# Side-chain replacements in an antibody against a Rieske protein

The starting design is an antibody Fv whose heavy chain (HC) and light chain (LC) sit across a largely acidic face of a bacterial Rieske 2Fe-2S domain-containing protein.

Starting design: VH: DVQLQESGPSLVKPSQTLSLTCSVTGDSISRGVWSWIRKFPGNRLEYMGYVFYPDWIFYNPSLKSRISITRDTSKNQYYLDLNSVTTEDTATYYCANLKRDYWGQGTLVTVSA VL: DIVLTQSPATLSVTPGNSVSLSCRASQSILNVLHWYQQKSHESPRLLIKYASTLESGIPSRFRGRGRGTRFRLSINSVETEDFGMYFCQQRDHLPITFGGGTKLEIK

Target: MTEYKKVCPASEIPEGEAVRVEVDGVPVALVRTEGEIYACHDVCTHEEVPLSEGDIEGTTIECWLHGSCFDLLTGQPTSLPATEPVAIYPVKIDGDDVLVAVDDKKG

The two are predicted to dock like this:
Amino acid sequence: MTEYKKVCPASEIPEGEAVRVEVDGVPVALVRTEGEIYACHDVCTHEEVPLSEGDIEGTTIECWLHGSCFDLLTGQPTSLPATEPVAIYPVKIDGDDVLVAVDDKKG
Amino acid sequence: DVQLQESGPSLVKPSQTLSLTCSVTGDSISRGVWSWIRKFPGNRLEYMGYVFYPDWIFYNPSLKSRISITRDTSKNQYYLDLNSVTTEDTATYYCANLKRDYWGQGTLVTVSA
Amino acid sequence: DIVLTQSPATLSVTPGNSVSLSCRASQSILNVLHWYQQKSHESPRLLIKYASTLESGIPSRFRGRGRGTRFRLSINSVETEDFGMYFCQQRDHLPITFGGGTKLEIK
């Protein structure tokens, strides 16, 4: 059962930027790019550093430490050194509210 | 323009705690990964650790029992505490944001009786 | 920890000549190797990121190359402002580590 939680106003996520939020103890990077908001796990799978501090290009996010890129739609790494995907979380927008579901993900 | 500036004592006695402040102007520390790096005599550089959030920190394992990095977003400052110093902790200490290539000027801290 | 070994420790050069500095990693770090310059009484300055990408504002006489465990920084036609220390840095694994440095000095 998917349970969405209100996490922040959409207005707090500027285009081309990522912000870190916490949903039920899970660190989540919220990314606005090309008018859409995506949510992924905020911990890089290569080294435990925040992905929310990474650079956004199109629908990819690049880890600030070592430069691995991840696809925001699928979570798959698109460049080395990372070889494992990051979790992608469903997002809903209700007015200005961003809602995210972090439970029961199929990875 | 963004500036980082280290402040604190230039002389610390062995067994005391070395405490430094990094004051940041021109950018908010509420975002970003904020690091401490030191340079020993003889030009060896050591990455000490970073703070991202109060609960998201990294410490170099070589220092983990002695080091604390914290921040105060209301003052736009972050801090280094290094406990139980010895003369081997004599170094120039830098605060830095490596993603942006922001560095302080560095402050020499001498540990001596 | 990943050990970076720089050689030579000191390089004496007449301005106008070209030089090459070496950095060797104790294990593969792919291209996650950066080069810094530090002049006397100054902070380190990023020159090259990801082995070969020139940082904005850095003169084109600087060139980096390498992948895996072996990296080089070249300076074509050294200028007087180039004298100082050069450090390689890896960010593939935490802790971030630096090489021991190469001092570039006037001959």
């Amino acid at each position: 059962m998917t349970e969405y939680k209100k996490v922040c106003p959409a207005s707090e996520i500027p285009e081309g930027e990522a912000v870190r939020v916490e949903v039920d103890g899970v660190p989540v990077a919220l990314v606005r790019t090309e008018g859409e908001i995506y949510a992924c796990h905020d911990v890089c799978t290569h080294e435990e550093v925040p992905l929310s501090e990474g650079d956004i290009e199109g629908t990819t996010i690049e880890c600030w430490l070592h430069g691995s890129c991840f696809d925001l739609l699928t979570g798959q790494p698109t460049s080395l050194p990372a070889t494992e995907p990051v979790a992608i979380y469903p997002v809903k927008i209700d007015g200005d509210d961003v809602l995210v579901a972090v439970d029961d993900k199929k990875g | 323009d963004v500036q980082l500036q280290e402040s604190g004592p230039s002389l610390v006695k062995p067994s005391q705690t070395l405490s430094l402040t990094c004051s940041v102007t021109g950018d908010s520390i509420s975002r970003g990964v904020w690091s401490w790096i030191r340079k020993f005599p003889g030009n060896r550089l050591e990455y000490m650790g970073y703070v991202f959030y109060p609960d998201w920190i990294f410490y170099n394992p070589s220092l983990k029992s002695r080091i604390s990095i914290t921040r105060d977003t209301s003052k736009n400052q972050y801090y280094l505490d290094l406990n139980s110093v010895t003369t081997e902790d004599t170094a120039t200490y830098y605060c830095a944001n490596l993603k942006r290539d922001y560095w302080g000027q560095g402050t020499l801290v001498t540990v001596s009786a | 920890d990943i050990v970076l070994t720089q050689s030579p420790a000191t390089l004496s050069v007449t301005p106008g000549n070209s030089v090459s500095l070496s950095c060797r990693a104790s294990q593969s770090i792919l291209n996650v190797l950066h080069w810094y310059q530090q002049k006397s009484h100054e902070s380190p300055r990023l020159l090259i990121k990801y082995a070969s990408t020139l940082e904005s504002g850095i003169p084109s006489r600087f060139r980096g190359r390498g992948r895996g465990t072996r990296f080089r920084l070249s300076i074509n036609s050294v200028e007087t402002e180039d004298f100082g220390m050069y450090f390689c840095q890896q960010r593939d694994h935490l802790p971030i580590t630096f090489g021991g440095g190469t001092k570039l000095e006037i001959k």

Numbering is sequential along each chain and follows no antibody scheme. The HC loops cover target Arg20, Val49, Pro50, Glu53 and Trp64, while the LC loops meet target His46, Glu47, Leu65, His66, Leu80 and Pro81.

All structures and effects on binding here are computed estimates, not measurements. Each round makes one replacement in the parent, the best design so far.

## Round 1: HC Tyr53Arg

HC Tyr53, in CDR-H2, rests against target Arg20. True or false: Tyr53Arg would boost predicted affinity.

Result: False; predicted affinity stays about level, and the parent is kept. Arginine still lies against target Arg20, pairing two positive charges, while HC Asp55 comes near the similarly negative target Glu22. The retained packing may offset the repulsion.

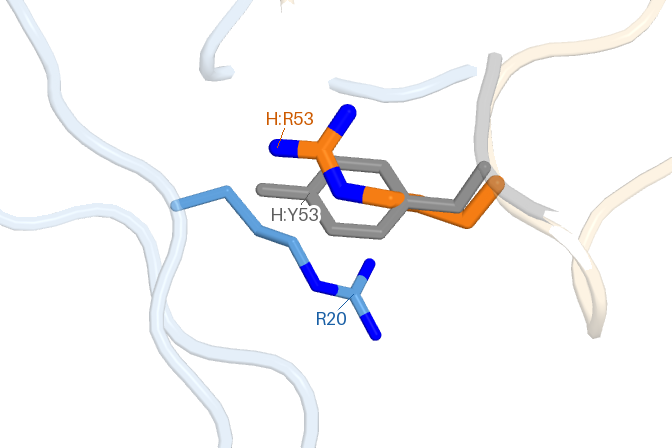
HC Tyr53Arg beside target Arg20, with the old side chain gray, the new one orange and the target blue. These views use one predicted model apiece and draw its polar contacts as dashes; the text follows the consensus of the predictions, so the two can differ.

## Round 2: HC Trp56Asn

HC Trp56, in CDR-H2, spans target Asp42, Val43, Val49 and Pro50. What is Trp56Asn likely to do to binding?

Result: It is predicted to diminish it greatly, so tryptophan stays. No reliable pose emerges. Small, polar asparagine probably cannot cover this mostly nonpolar patch as the indole ring does.

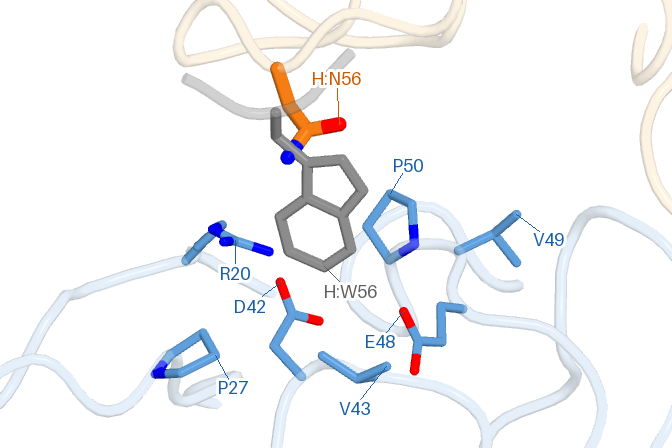
HC Trp56Asn with target residues including Asp42, Val43, Val49 and Pro50.

## Round 3: LC Leu94Phe

LC Leu94, in CDR-L3, touches target Glu47 and Leu65, and its backbone hydrogen-bonds to that glutamate. Would Leu94Phe bind better or worse than the parent?

Result: Far worse; predicted binding drops, and leucine stays. The variant cannot be placed with confidence. Phenylalanine is also hydrophobic, so its larger, flatter shape may be the problem.

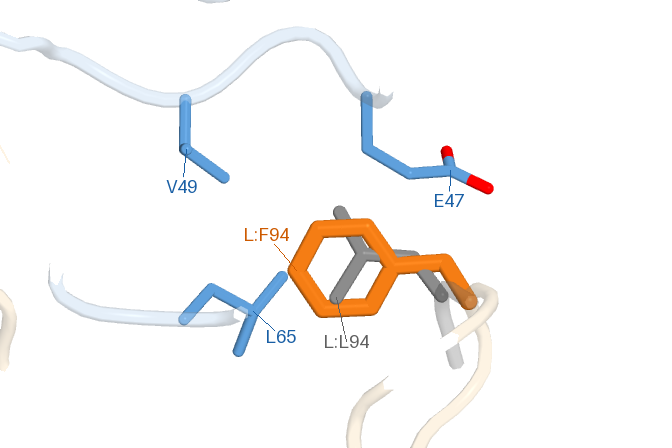
LC Leu94Phe with target Glu47, Val49 and Leu65.

## Round 4: LC Arg91Tyr

LC Arg91, in CDR-L3, lies against target Leu65. Does Arg91Tyr help or harm binding?

Result: It severely harms predicted binding, and the parent stands. The binding geometry becomes uncertain. A rigid ring may not fit where arginine's flexible chain meets the leucine.

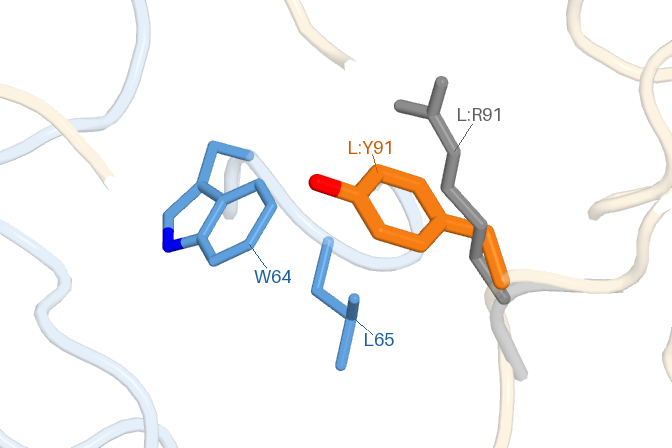
LC Arg91Tyr, laid onto the parent's pose, with target Trp64 and Leu65.

## Round 5: LC Tyr50Arg

LC Tyr50, in CDR-L2, covers target His66 and Gly67. Evaluate Tyr50Arg: better binder, worse binder or equivalent?

Result: A worse binder in the prediction, so tyrosine remains. There is no dependable pose to inspect, but a flat ring plausibly suits this histidine and glycine surface better than a mobile, charged chain.

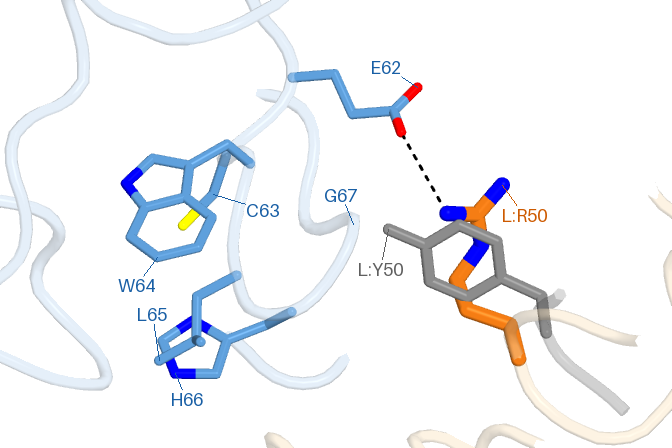
LC Tyr50Arg beside the target stretch from Glu62 to Gly67.

## Round 6: HC Gly32Lys

HC Gly32, in CDR-H1, hydrogen-bonds through its backbone to target Glu53. How would you characterise the impact of Gly32Lys on the bound state?

Result: Its computed stability is essentially unaltered, and glycine stays. Lysine only grazes target Glu53, forming no salt bridge, while HC Val33 takes over the backbone bond. Gains and losses elsewhere may cancel: HC Tyr50 reaches target Trp64, for example, but HC Trp56 leaves target Asp42.

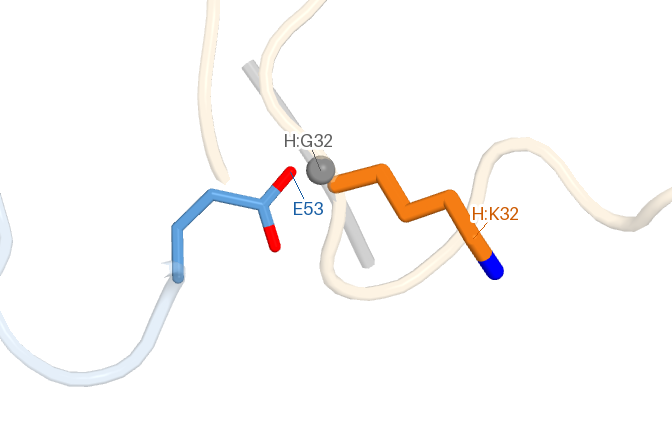
HC Gly32Lys beside target Glu53.

## Round 7: LC His93Arg

LC His93, in CDR-L3, hydrogen-bonds to target Glu47. True or false: His93Arg would raise predicted affinity.

Result: True; predicted affinity goes up, and this variant becomes the parent. Arginine forms a salt bridge with target Glu47, hydrogen-bonds to the backbone of target His46 and nestles against both. Its reach and positive charge probably suit this acidic loop better than a mostly neutral histidine.

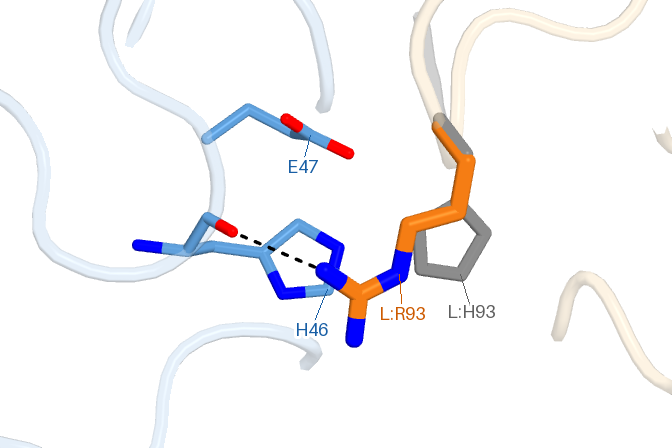
LC His93Arg with target His46 and Glu47.

## Round 8: HC Tyr50Ser

In this parent, HC Tyr50 of CDR-H2 touches target Val49 and hydrogen-bonds to the backbone of target Glu48. What is Tyr50Ser likely to do to binding?

Result: It is expected to diminish it, so tyrosine is kept. Serine makes no lasting contact, apparently being too short. Neighbours shift too, and HC Arg31 loses its salt bridge to target Glu17.

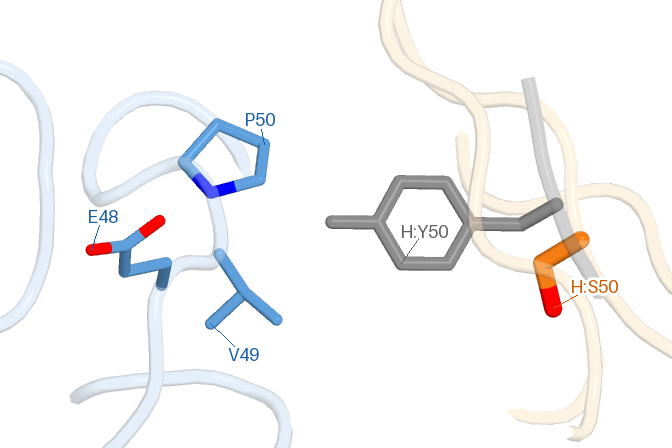
HC Tyr50Ser with target Glu48, Val49 and Pro50.

## Round 9: LC Leu94Lys

LC Leu94 still sits against target Glu47 and Leu65. If you order Leu94Lys, should you expect better or worse binding than the parent's?

Result: Much worse; modelled binding falls, and the parent stands. No trustworthy pose is found. Lysine could in principle pair with the glutamate, but putting charge beside target Leu65 may cost more.

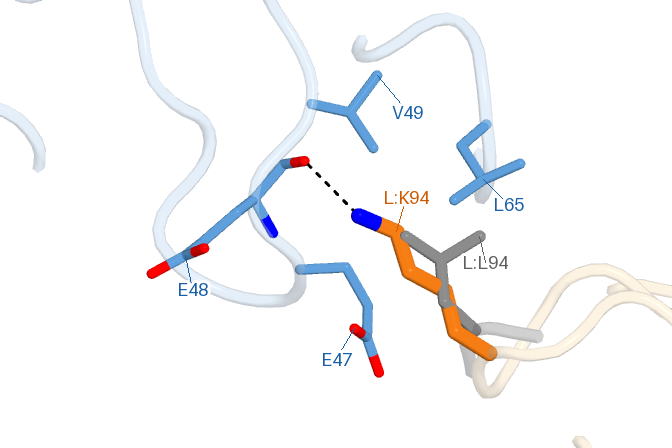
LC Leu94Lys with target Glu47, Glu48, Val49 and Leu65.

## Round 10: LC Leu30Val

LC Leu30, in CDR-L1, leans on target Leu80 and Pro81. Put plainly, does Leu30Val help or harm?

Result: It helps predicted binding and is carried forward. Valine touches only target Pro81 here, while HC Val33 leaves target Pro50 and HC Tyr50 loses its bond to target Glu48. These contacts do not explain the gain.

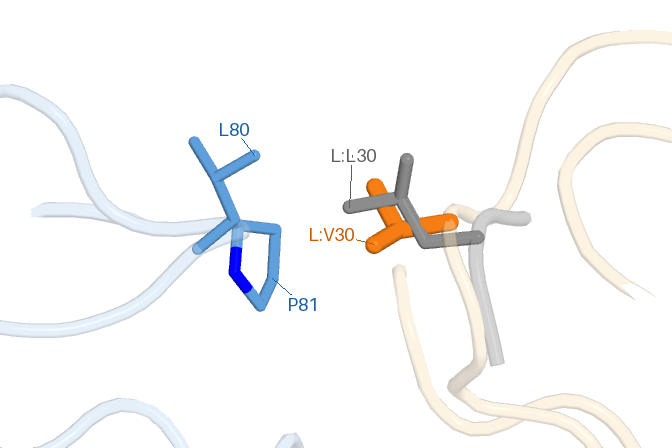
LC Leu30Val with target Leu80 and Pro81.

## Round 11: HC Phe52Trp

HC Phe52, in CDR-H2, sits among target Arg20, Pro50 and Glu53. Does Phe52Trp make a better, worse or equivalent binder?

Result: A worse binder, as computed, so phenylalanine remains. Tryptophan keeps those partners and adds a hydrogen bond to target Glu53, leaving the decline unexplained. Its extra bulk may strain the fit.

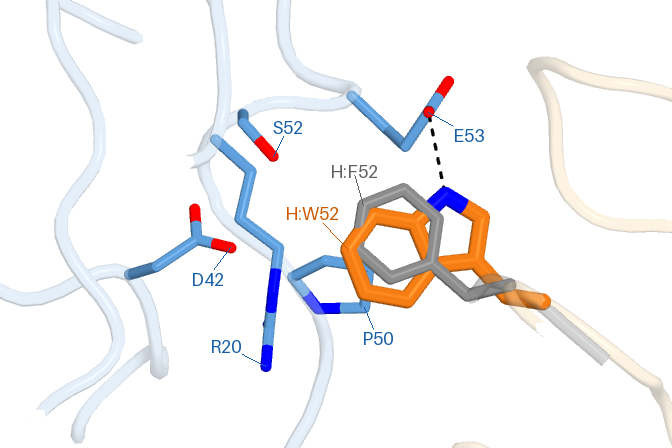
HC Phe52Trp with target residues including Arg20, Pro50 and Glu53.

## Round 12: HC Asp55Pro

HC Asp55, in CDR-H2, has no consistent target contact in the parent. How does Asp55Pro affect the bound state?

Result: The modelled bound state is destabilised, and aspartate stays. Proline also lacks a steady partner. HC Trp56 gains contact with target Glu48, while LC Tyr50 loses a hydrogen bond to the backbone of target Gly67. Proline may act indirectly by constraining the loop.

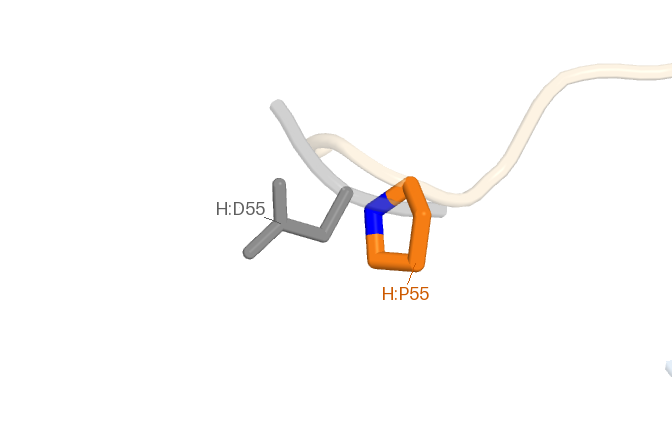
HC Asp55Pro, with no target residue near enough to be drawn.

## Round 13: HC Trp56Tyr

HC Trp56 still covers target Asp42, Val43, Val49 and Pro50. True or false: Trp56Tyr would boost predicted affinity.

Result: False; predicted affinity goes down sharply, and tryptophan stays. Tyrosine keeps only target Val43 from that patch and otherwise meets target Arg20 and Pro27. Together with the asparagine result, this suggests that the indole's breadth matters.

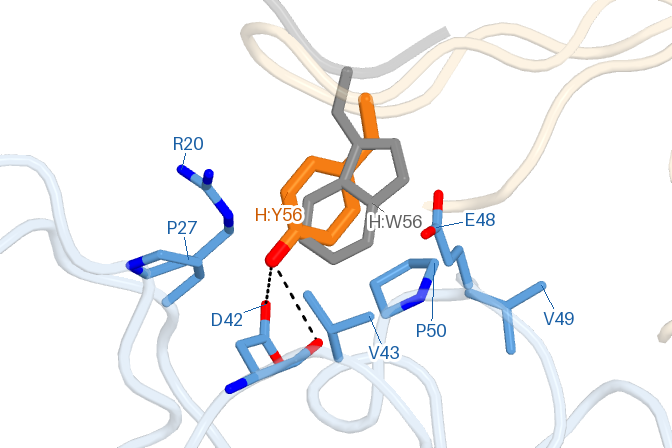
HC Trp56Tyr with target residues including Arg20, Pro27, Val43, Val49 and Pro50.

## Round 14: HC Tyr53Arg

HC Tyr53 still rests on target Arg20, and the parent now carries LC Arg93 and LC Val30. What is Tyr53Arg likely to do to binding here?

Result: It is predicted to enhance it, giving a new parent. As in round 1, arginine lies against target Arg20 and HC Asp55 nears target Glu22. These like-charge pairings do not account for the gain. The differing outcomes may reflect the changed LC or variability in the prediction.

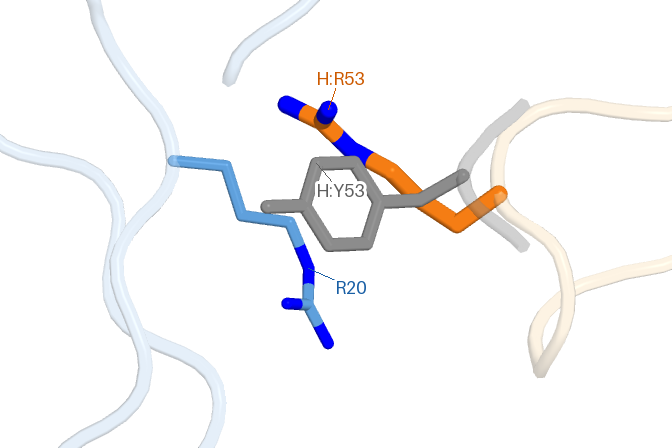
HC Tyr53Arg next to target Arg20.

## Round 15: LC Leu94Val

LC Leu94 contacts target Glu47 and Leu65 and makes a backbone hydrogen bond to the former. Would Leu94Val bind better or worse than the parent?

Result: Far worse in the prediction, so leucine is retained. Valine keeps the backbone bond but loses the packing against both residues, probably because it is too short.

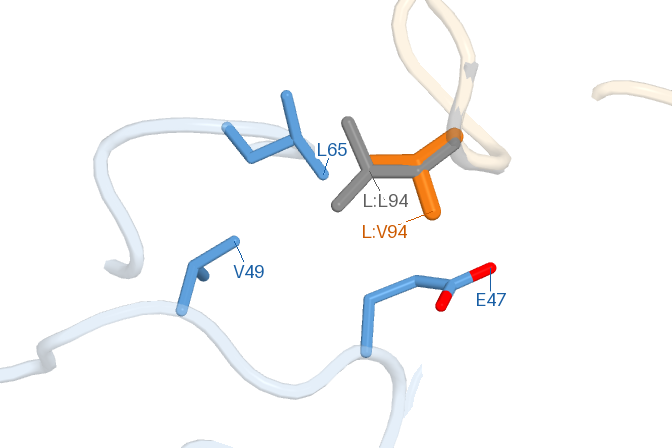
LC Leu94Val with target Glu47, Val49 and Leu65.

## Round 16: HC Arg53Pro

HC Arg53 lies against target Arg20, close to its positive charge. Does Arg53Pro help or harm binding?

Result: It greatly harms computed binding, and arginine stays. Both like-charge pairings disappear, but proline has no steady hold on the target, and HC Trp56 loses target Asp42. Lost packing and a constrained loop probably outweigh any electrostatic relief.

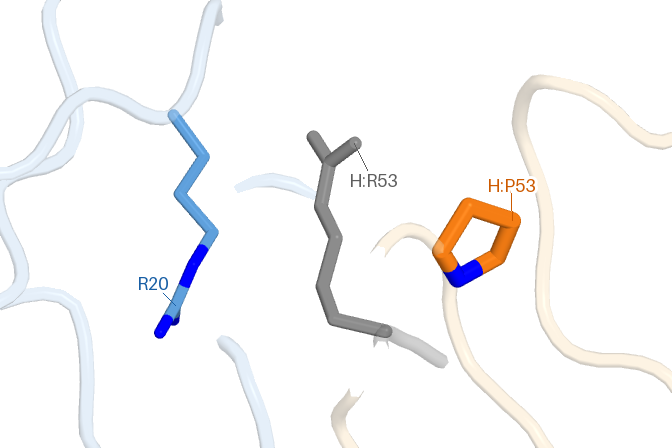
HC Arg53Pro beside target Arg20.

## The resulting design

The best design carries LC His93Arg, LC Leu30Val and HC Tyr53Arg. It is predicted to bind far better than the start, with moderate confidence in its modelled interface.

Final design: VH: DVQLQESGPSLVKPSQTLSLTCSVTGDSISRGVWSWIRKFPGNRLEYMGYVFRPDWIFYNPSLKSRISITRDTSKNQYYLDLNSVTTEDTATYYCANLKRDYWGQGTLVTVSA VL: DIVLTQSPATLSVTPGNSVSLSCRASQSIVNVLHWYQQKSHESPRLLIKYASTLESGIPSRFRGRGRGTRFRLSINSVETEDFGMYFCQQRDRLPITFGGGTKLEIK

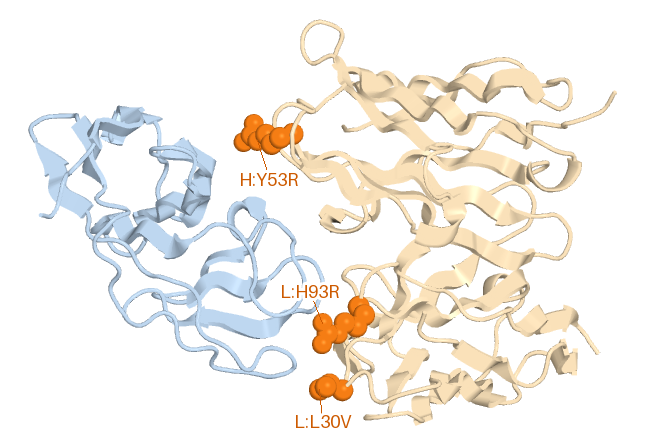
The final complex, with the target pale blue, the binder pale orange and the side chains that differ from the start as orange spheres.

## What this target wants from a binder

On the LC, the predictions favor arginine at 93 to engage target His46 and Glu47, and leucine at 94 to reach target Leu65. They prefer arginine to tyrosine at 91, tyrosine to arginine at 50, and compact valine at 30, which touches both target Leu80 and Pro81 in the final model.

On the HC, they favor the aromatic trio Tyr50, Phe52 and Trp56 around target Val49 and Pro50. HC position 53 does best with a side chain that reaches target Arg20, with arginine ahead of tyrosine only in the later background.

The predictions argue against proline at HC 53 or 55, smaller residues at HC 50 or 56, a larger ring at HC 52, and aromatic, charged or shorter residues at LC 94. Despite this face's acidity, they favor added positive charge only at particular sites, and shape appears to matter at least as much.